# Shaping a nanobody against allophanate hydrolase

The nanobody covers a surface of allophanate hydrolase built mostly from beta strands, where exposed backbone and small hydrophobic patches lie among acidic and basic side chains.

Target sequence: MTATETALFVVGAHRQGQPLNHELTSRGARLAGTLRTTPDYRLHALATNPPKPGLVRVASGGAAIEGELWTLAEAALGSFAAALPQPMALVRVTLEDGRGVVGFTCEAVALAGAPDISSHGSWPAYLADAAR

Starting nanobody: EVQLVESGGGLVQPGGSLTLSCAASGSGFDVALMAWYRQAPGKKRELVAGIFRGGRTQYMDSVKGRFTISRDNAKNSVYLQMNSLRAEDTAVYYCAALVDDYGFVRRYWGQGTLVTVSS

This is the structural model for those sequences.
Amino acid sequence: MTATETALFVVGAHRQGQPLNHELTSRGARLAGTLRTTPDYRLHALATNPPKPGLVRVASGGAAIEGELWTLAEAALGSFAAALPQPMALVRVTLEDGRGVVGFTCEAVALAGAPDISSHGSWPAYLADAAR
Amino acid sequence: EVQLVESGGGLVQPGGSLTLSCAASGSGFDVALMAWYRQAPGKKRELVAGIFRGGRTQYMDSVKGRFTISRDNAKNSVYLQMNSLRAEDTAVYYCAALVDDYGFVRRYWGQGTLVTVSS
């Protein structure tokens, strides 16, 4: 009997090629694709170590933010969630195809002084620009 | 429960072409994403190409311009046209579907179809 797998949407340090991707792959997660949120989100650069973005849903003035959809066993998602450090949190994120999936957000206190980087469209695009 | 049936694998010379097919069947589902993955001996299974219900496509870098994914929503089927095949494309190719199954987002796999590119 195949274990039930679920989806996790990631926008930052857990994306393929990013510093914390191993936290997904070590749990047997597999990349399912790249897609964007609905245009109801903003992306902020948080002052965390390692640096991470904060994705937040807004009532207006949002953008579509690019991320990755990964699949993993439900138990693996549970262990991943249990290991999350402050100020990171998981929340239901609405994707461009209209479906809700578990994804990242951050605690509101982390947004103070955190630059809005939504115009870049994604965390990797922001990092590439910041490195110039 | 969703069942996926792949077909179209085989032996082909470098530079050749193949078309892979995958049909999804079952009850009470709506397929949001169909994708092809591949696994070469000793390597991890990797995403090759995907297509969303709305028609947006995605490709791994090494296959862009050579492979084309397409979808027939009426048949819940996905196709992978593989052109300009190279030895490095040799792998078992797996169809996958990500579906909404009674409030759960679930991924299903096909059995795999072998593609061998050899002179």

Every structure and binding effect here comes from a computer model's assessment of the interface, not from measurement. Numbering runs sequentially along each chain, and residues belong to the nanobody unless marked as the target's. Each variant is compared with the parent, the best design so far.

## Variant 1: D to P at position 100, R to Q at position 106

What follows from removing two CDR3 charges?

Prediction: The variant is predicted to bind worse. In the parent, D100 forms a salt bridge with target R99, while R106 grazes target T4 and E5. Proline cannot make that bridge and restricts the backbone, but the variant has no reliable pose, and either change could be responsible.

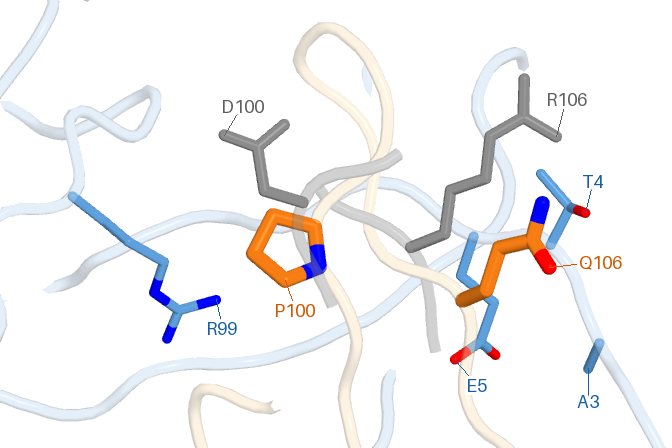
D to P at position 100 and R to Q at position 106, with old side chains gray, new ones orange, and target A3, T4, E5 and R99 blue. Throughout, dashed lines are the polar contacts of just the one model drawn; the discussion ignores those that don't recur across predictions.

## Variant 2: L to F at position 33, F to R at position 52

How do a ring in CDR1 and a charge in CDR2 fare?

Prediction: Predicted affinity falls. The parent rests L33 on target A32 and F52 on target L35. Arginine may suit that nonpolar contact poorly, though the model cannot place this variant with confidence.

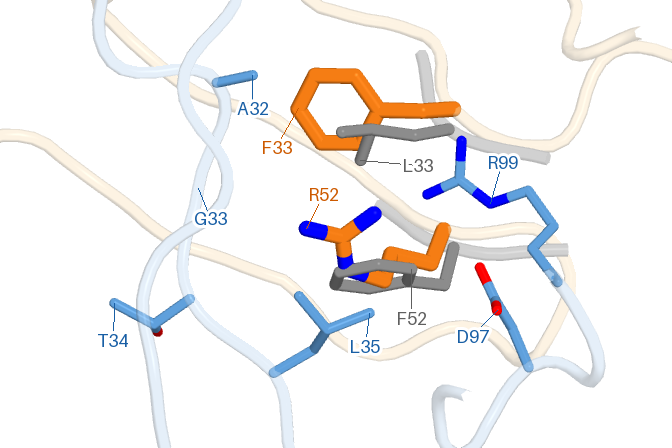
L to F at position 33 and F to R at position 52, near target A32 and L35.

## Variant 3: V to E at position 105

What does an acid do at this CDR3 site?

Prediction: Predicted binding is reduced. V105 lightly brushes target E5, T6, A7, G100 and V101. The new pose is uncertain, but glutamate may be too long or too charged for these surroundings.

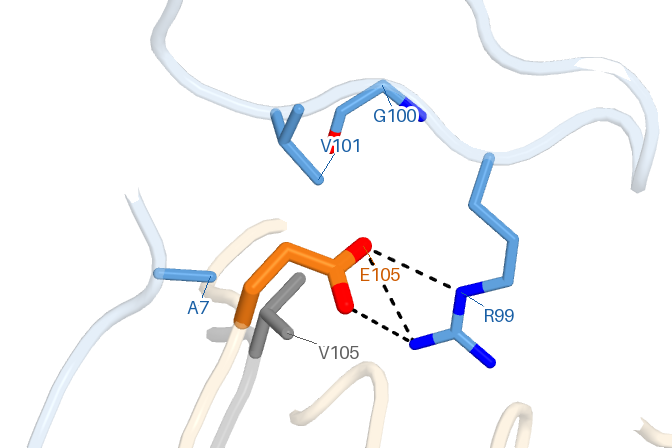
V to E at position 105, with target A7, R99, G100 and V101.

## Variant 4: D to Q at position 30, Q to E at position 58

What if a negative charge moves from CDR1 to CDR2?

Prediction: Predicted affinity decreases. D30 pairs with target R99, and Q58 hydrogen-bonds to the backbone of target T34. Glutamine lacks the charge for the first contact, and glutamate cannot donate a hydrogen bond. Without a dependable pose, both explanations remain tentative.

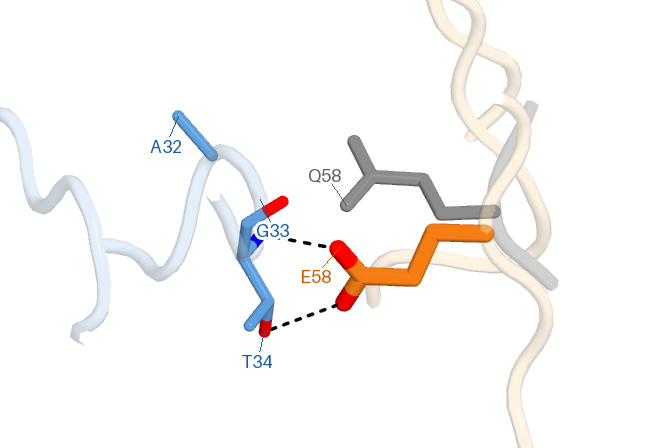
Q to E at position 58, beside target A32, G33 and T34.

## Variant 5: L to N at position 33, R to L at position 107

What happens when CDR1 loses a leucine and CDR3 gains one?

Prediction: Predicted affinity rises sharply, and this becomes the parent. Where L33 leaned on target A32, N33 hydrogen-bonds to its backbone. R107 had a salt bridge to target E5 and a hydrogen bond to target T71, but sat near the positive target R30. L107 packs against target E5 and T71 and pairs backbone to backbone with the former.

Elsewhere, V105 gains a backbone hydrogen bond to target T6 and R53 meets target R99, while W109 leaves target R30. Better backbone pairing and less repulsion plausibly help, though neither change is tested alone.

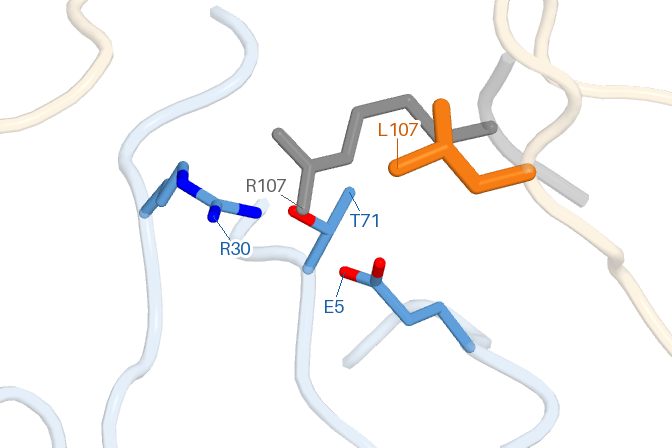
R to L at position 107, among target E5, R30 and T71.

## Variant 6: A to Q at position 32, L to T at position 107

How does the target receive polar side chains at these CDR1 and CDR3 sites?

Prediction: This variant is predicted to bind far worse. The parent's A32 lies against target R99, and L107 against target E5 and T71. Glutamine may crowd one site or threonine underfill the other, but no trustworthy pose settles it.

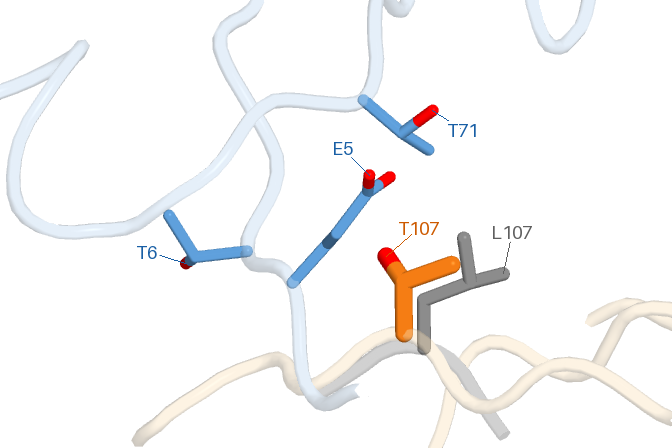
L to T at position 107, with target E5, T6 and T71.

## Variant 7: V to A at position 105

What does trimming this CDR3 side chain do?

Prediction: Predicted binding is improved, and the change is kept. Alanine preserves valine's backbone hydrogen bond to target T6. L98 gains a backbone hydrogen bond to target R99, as R53 stops packing there. Given glutamate's earlier result, a small neutral residue may let the loop settle more easily.

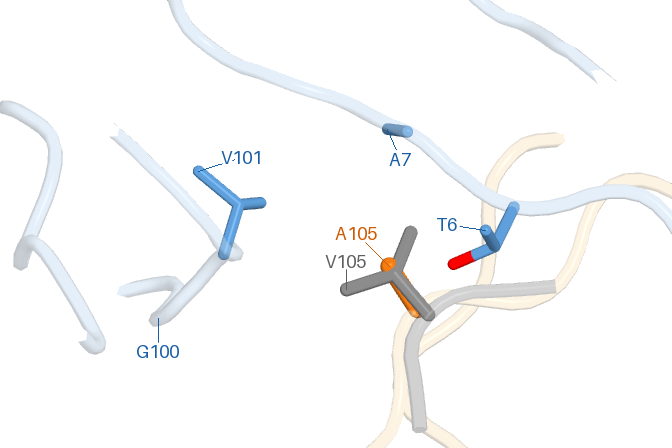
V to A at position 105, near target T6, A7, G100 and V101.

## Variant 8: A to V at position 32, T to I at position 57

What comes of extra hydrophobic bulk in CDR1 and CDR2?

Prediction: Predicted affinity increases, and both changes carry forward. A32 only skims target R99 in this parent, whereas V32 packs against it. D30 gains packing and a salt bridge with that same arginine, and F52 reaches target L69, although R56 and L98 each lose a hydrogen bond. Position 57 has no lasting target contact before or after, so valine offers the more visible explanation, but isoleucine could act indirectly.

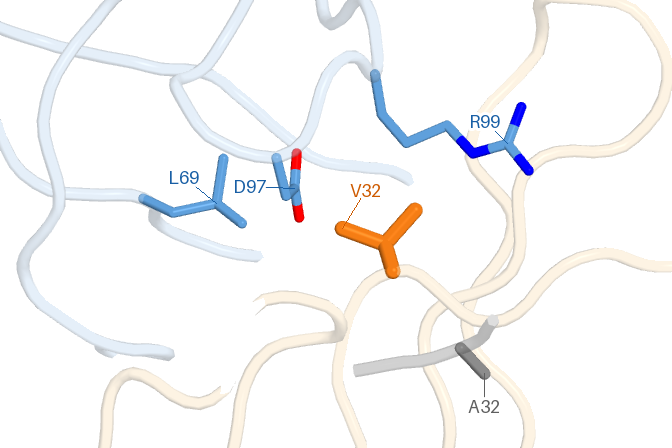
A to V at position 32, with target L69, D97 and R99.

## Variant 9: R to S at position 53

How does a small polar residue compare with this CDR2 arginine?

Prediction: Predicted binding is essentially unchanged, so the parent stays. R53 hydrogen-bonds to the backbone of target D97 but lies near the positive target R99. Serine removes that like-charge pairing and still bonds to target D97, while D100 loses its packing on target R99. These effects may cancel.

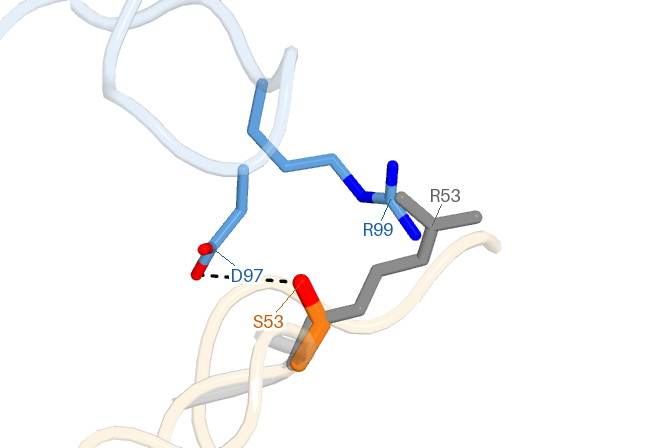
R to S at position 53, beside target D97 and R99.

## Variant 10: F to I at position 52, G to W at position 103

What if CDR2 gives up an aromatic residue and CDR3 acquires one?

Prediction: Predicted affinity falls steeply. F52 spans target G33, L35 and L69, while isoleucine touches target L35 and E96. G103 makes a backbone hydrogen bond to target R92, which tryptophan merely grazes. New contacts elsewhere, including a salt bridge from D100 to target R92, apparently cannot compensate for losing the broad ring, the flexible glycine or both.

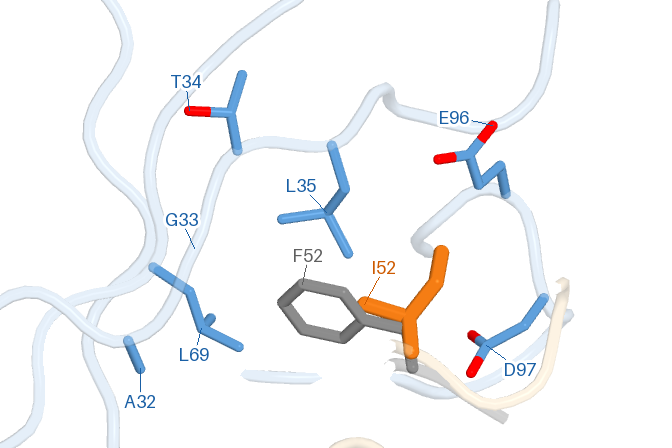
F to I at position 52, with target G33, L35, L69 and E96.

## Variant 11: F to Q at position 104, R to H at position 106

How do these two nearby CDR3 changes play out?

Prediction: Predicted binding is greatly reduced. F104 rests on target E74, and R106 on target T4. Glutamine finds no steady partner and histidine makes only glancing contacts, so lost packing at either site is a likely cause.

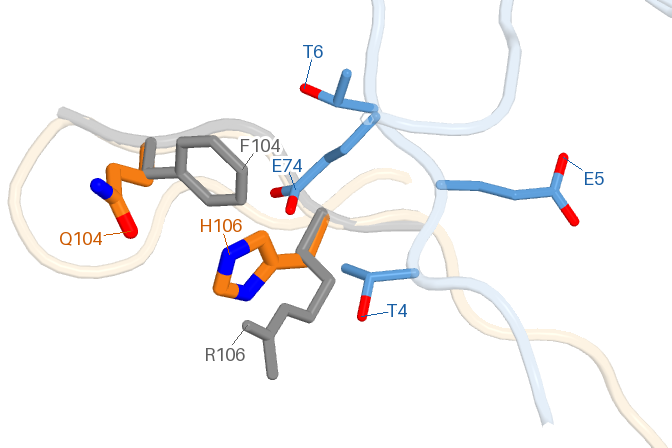
F to Q at position 104 and R to H at position 106, near target T4 and E74.

## Variant 12: R to D at position 56

What does reversing this CDR2 charge do?

Prediction: Predicted affinity decreases sharply. R56 lies along target L35 and forms a salt bridge with target E96, despite the nearby target R36. Aspartate loses both contacts and sets one acid beside another, probably turning attraction into repulsion.

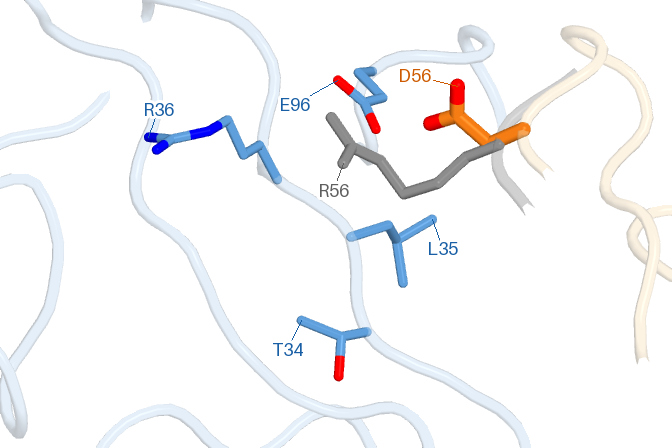
R to D at position 56, with target L35, R36 and E96.

## Variant 13: F to K at position 104, L to Y at position 107

How do lysine and tyrosine fare in CDR3?

Prediction: The design is predicted to bind much worse. Lysine could in principle pair with target E74, but it gives up the ring that packs there. Tyrosine may be too large for leucine's place against target E5 and T71. The pose is too uncertain to confirm either idea.

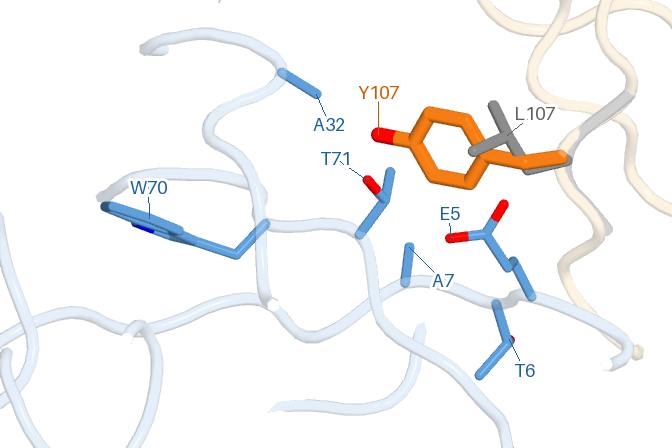
L to Y at position 107, overlaid on the parent's pose near target E5, W70 and T71.

## Variant 14: R to W at position 56, Q to H at position 58

What is the effect of two more rings in CDR2?

Prediction: Predicted affinity falls a long way. Tryptophan touches target E96 and D97 and hydrogen-bonds to the former, but lacks arginine's salt bridge and contact with target L35. Histidine stays on target G33 without glutamine's hydrogen bonds to target T34. The new packing seems a poor substitute for these interactions.

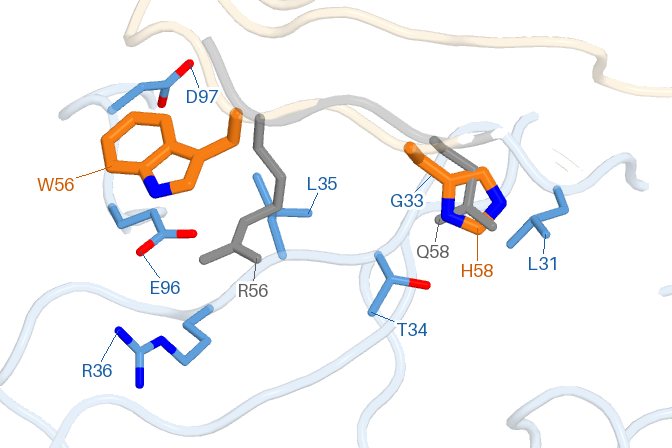
R to W at position 56 and Q to H at position 58, with target G33, T34, E96 and D97.

## Variant 15: L to T at position 98

What happens with threonine near the start of CDR3?

Prediction: Predicted binding is strongly reduced. L98 nestles against target A7 and L69, both nonpolar. No convincing pose emerges for the variant, but the shorter, more polar threonine probably cannot cover this patch.

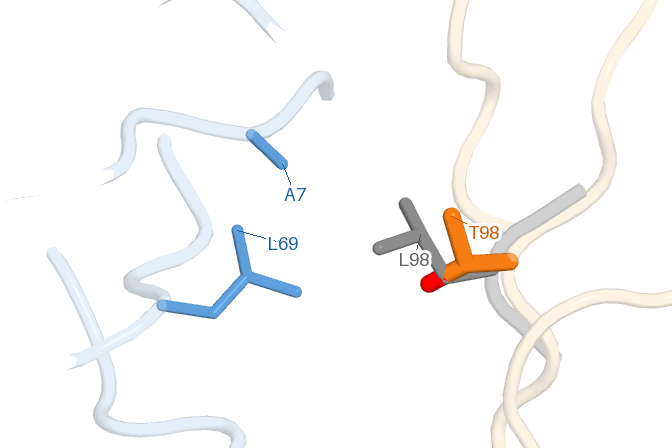
L to T at position 98, overlaid on the parent's pose beside target A7 and L69.

## Variant 16: F to I at position 104, L to A at position 107

How do smaller nonpolar residues behave in CDR3?

Prediction: Predicted affinity decreases greatly. Isoleucine loses phenylalanine's contact with target E74, while alanine retains leucine's backbone bond and packing partners. This hints at position 104, although alanine's smaller surface could also matter.

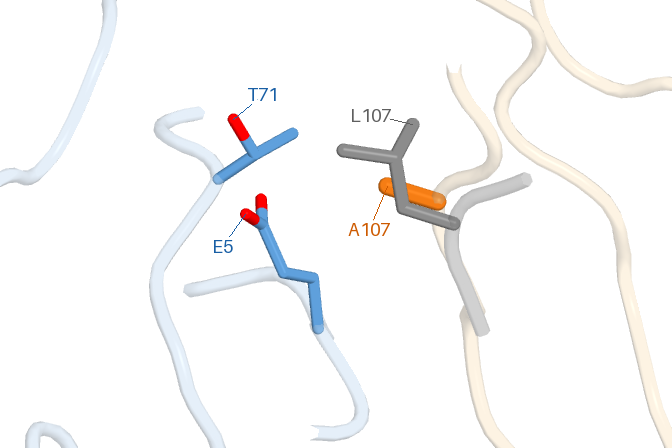
L to A at position 107, with target E5 and T71.

## Variant 17: R to S at position 53, Q to N at position 58

What results from shortening two CDR2 side chains?

Prediction: The variant is predicted to bind better and becomes the parent. S53 again hydrogen-bonds to target D97. N58 keeps glutamine's contact with target G33 and bond to the backbone of target T34, trading a second hydrogen bond for packing on that threonine. Serine alone made little difference in the same parent, so the shorter amide probably supplies the gain, at least alongside S53.

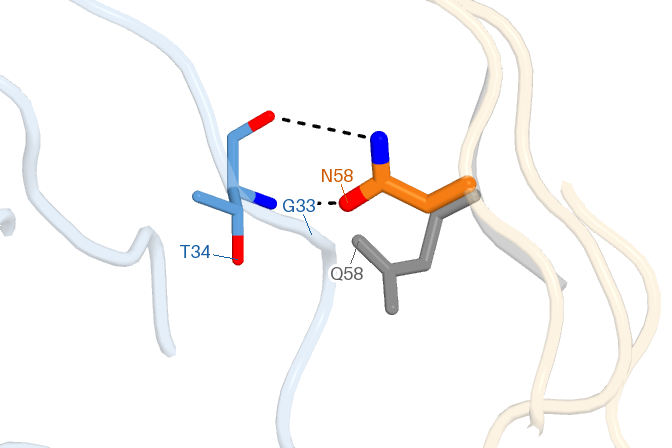
Q to N at position 58, beside target G33 and T34.

## Variant 18: V to I at position 31, V to M at position 99

What if valines in CDR1 and CDR3 give way to larger residues?

Prediction: Predicted affinity falls, and the parent is retained. V31 only brushes target R99, and V99 and both replacements lack steady target contacts. R106 loses its packing on target T4, but the contacts at the changed positions do not explain the result.

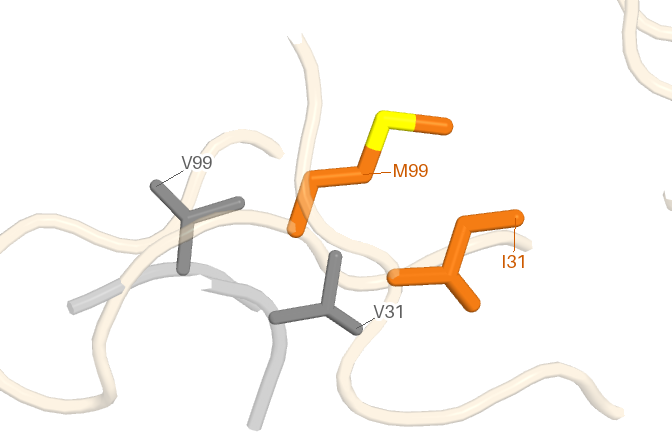
V to I at position 31 and V to M at position 99, with no target residue close enough to draw.

## The resulting design

Variant 17 is the best overall, with a confidently modelled interface and far better predicted binding than the start. It carries A to V at position 32, L to N at position 33, R to S at position 53, T to I at position 57, Q to N at position 58, V to A at position 105 and R to L at position 107.

Final nanobody: EVQLVESGGGLVQPGGSLTLSCAASGSGFDVVNMAWYRQAPGKKRELVAGIFSGGRINYMDSVKGRFTISRDNAKNSVYLQMNSLRAEDTAVYYCAALVDDYGFARLYWGQGTLVTVSS

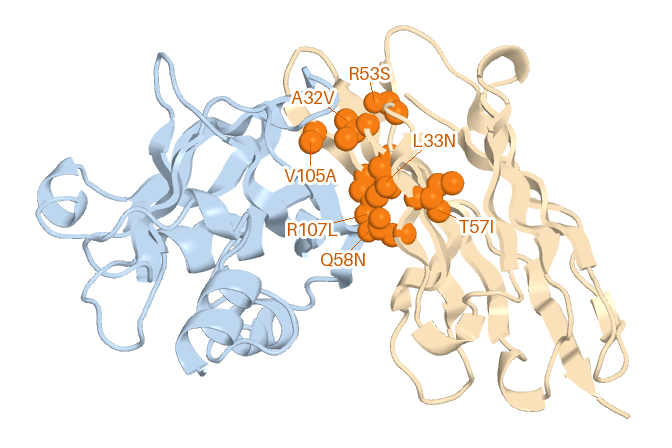
The whole final complex, with the target pale blue, the nanobody pale orange and side chains that differ from the start as orange spheres.

## What this target wants from a binder

The predictions favor a CDR3 that hydrogen-bonds through its backbone, from G103, A105 and L107 to target R92, T6 and E5 respectively. Single changes support a small neutral residue at 105 and leucine at 98, over target A7 and L69. Paired changes suggest leucine at 107 and an aromatic ring at 104, against target E74.

In CDR2, they favor arginine at 56 facing target E96, a short amide at 58 beside target T34, and probably a broad ring at 52 over target L35 and L69. In CDR1, an acid at 30 and a compact hydrophobic residue at 32 appear to suit target R99.

The predictions argue against acids at 56 or 105, a short polar residue at 98, and giving up the rings at 52 and 104, though those rings are only ever changed together with another position.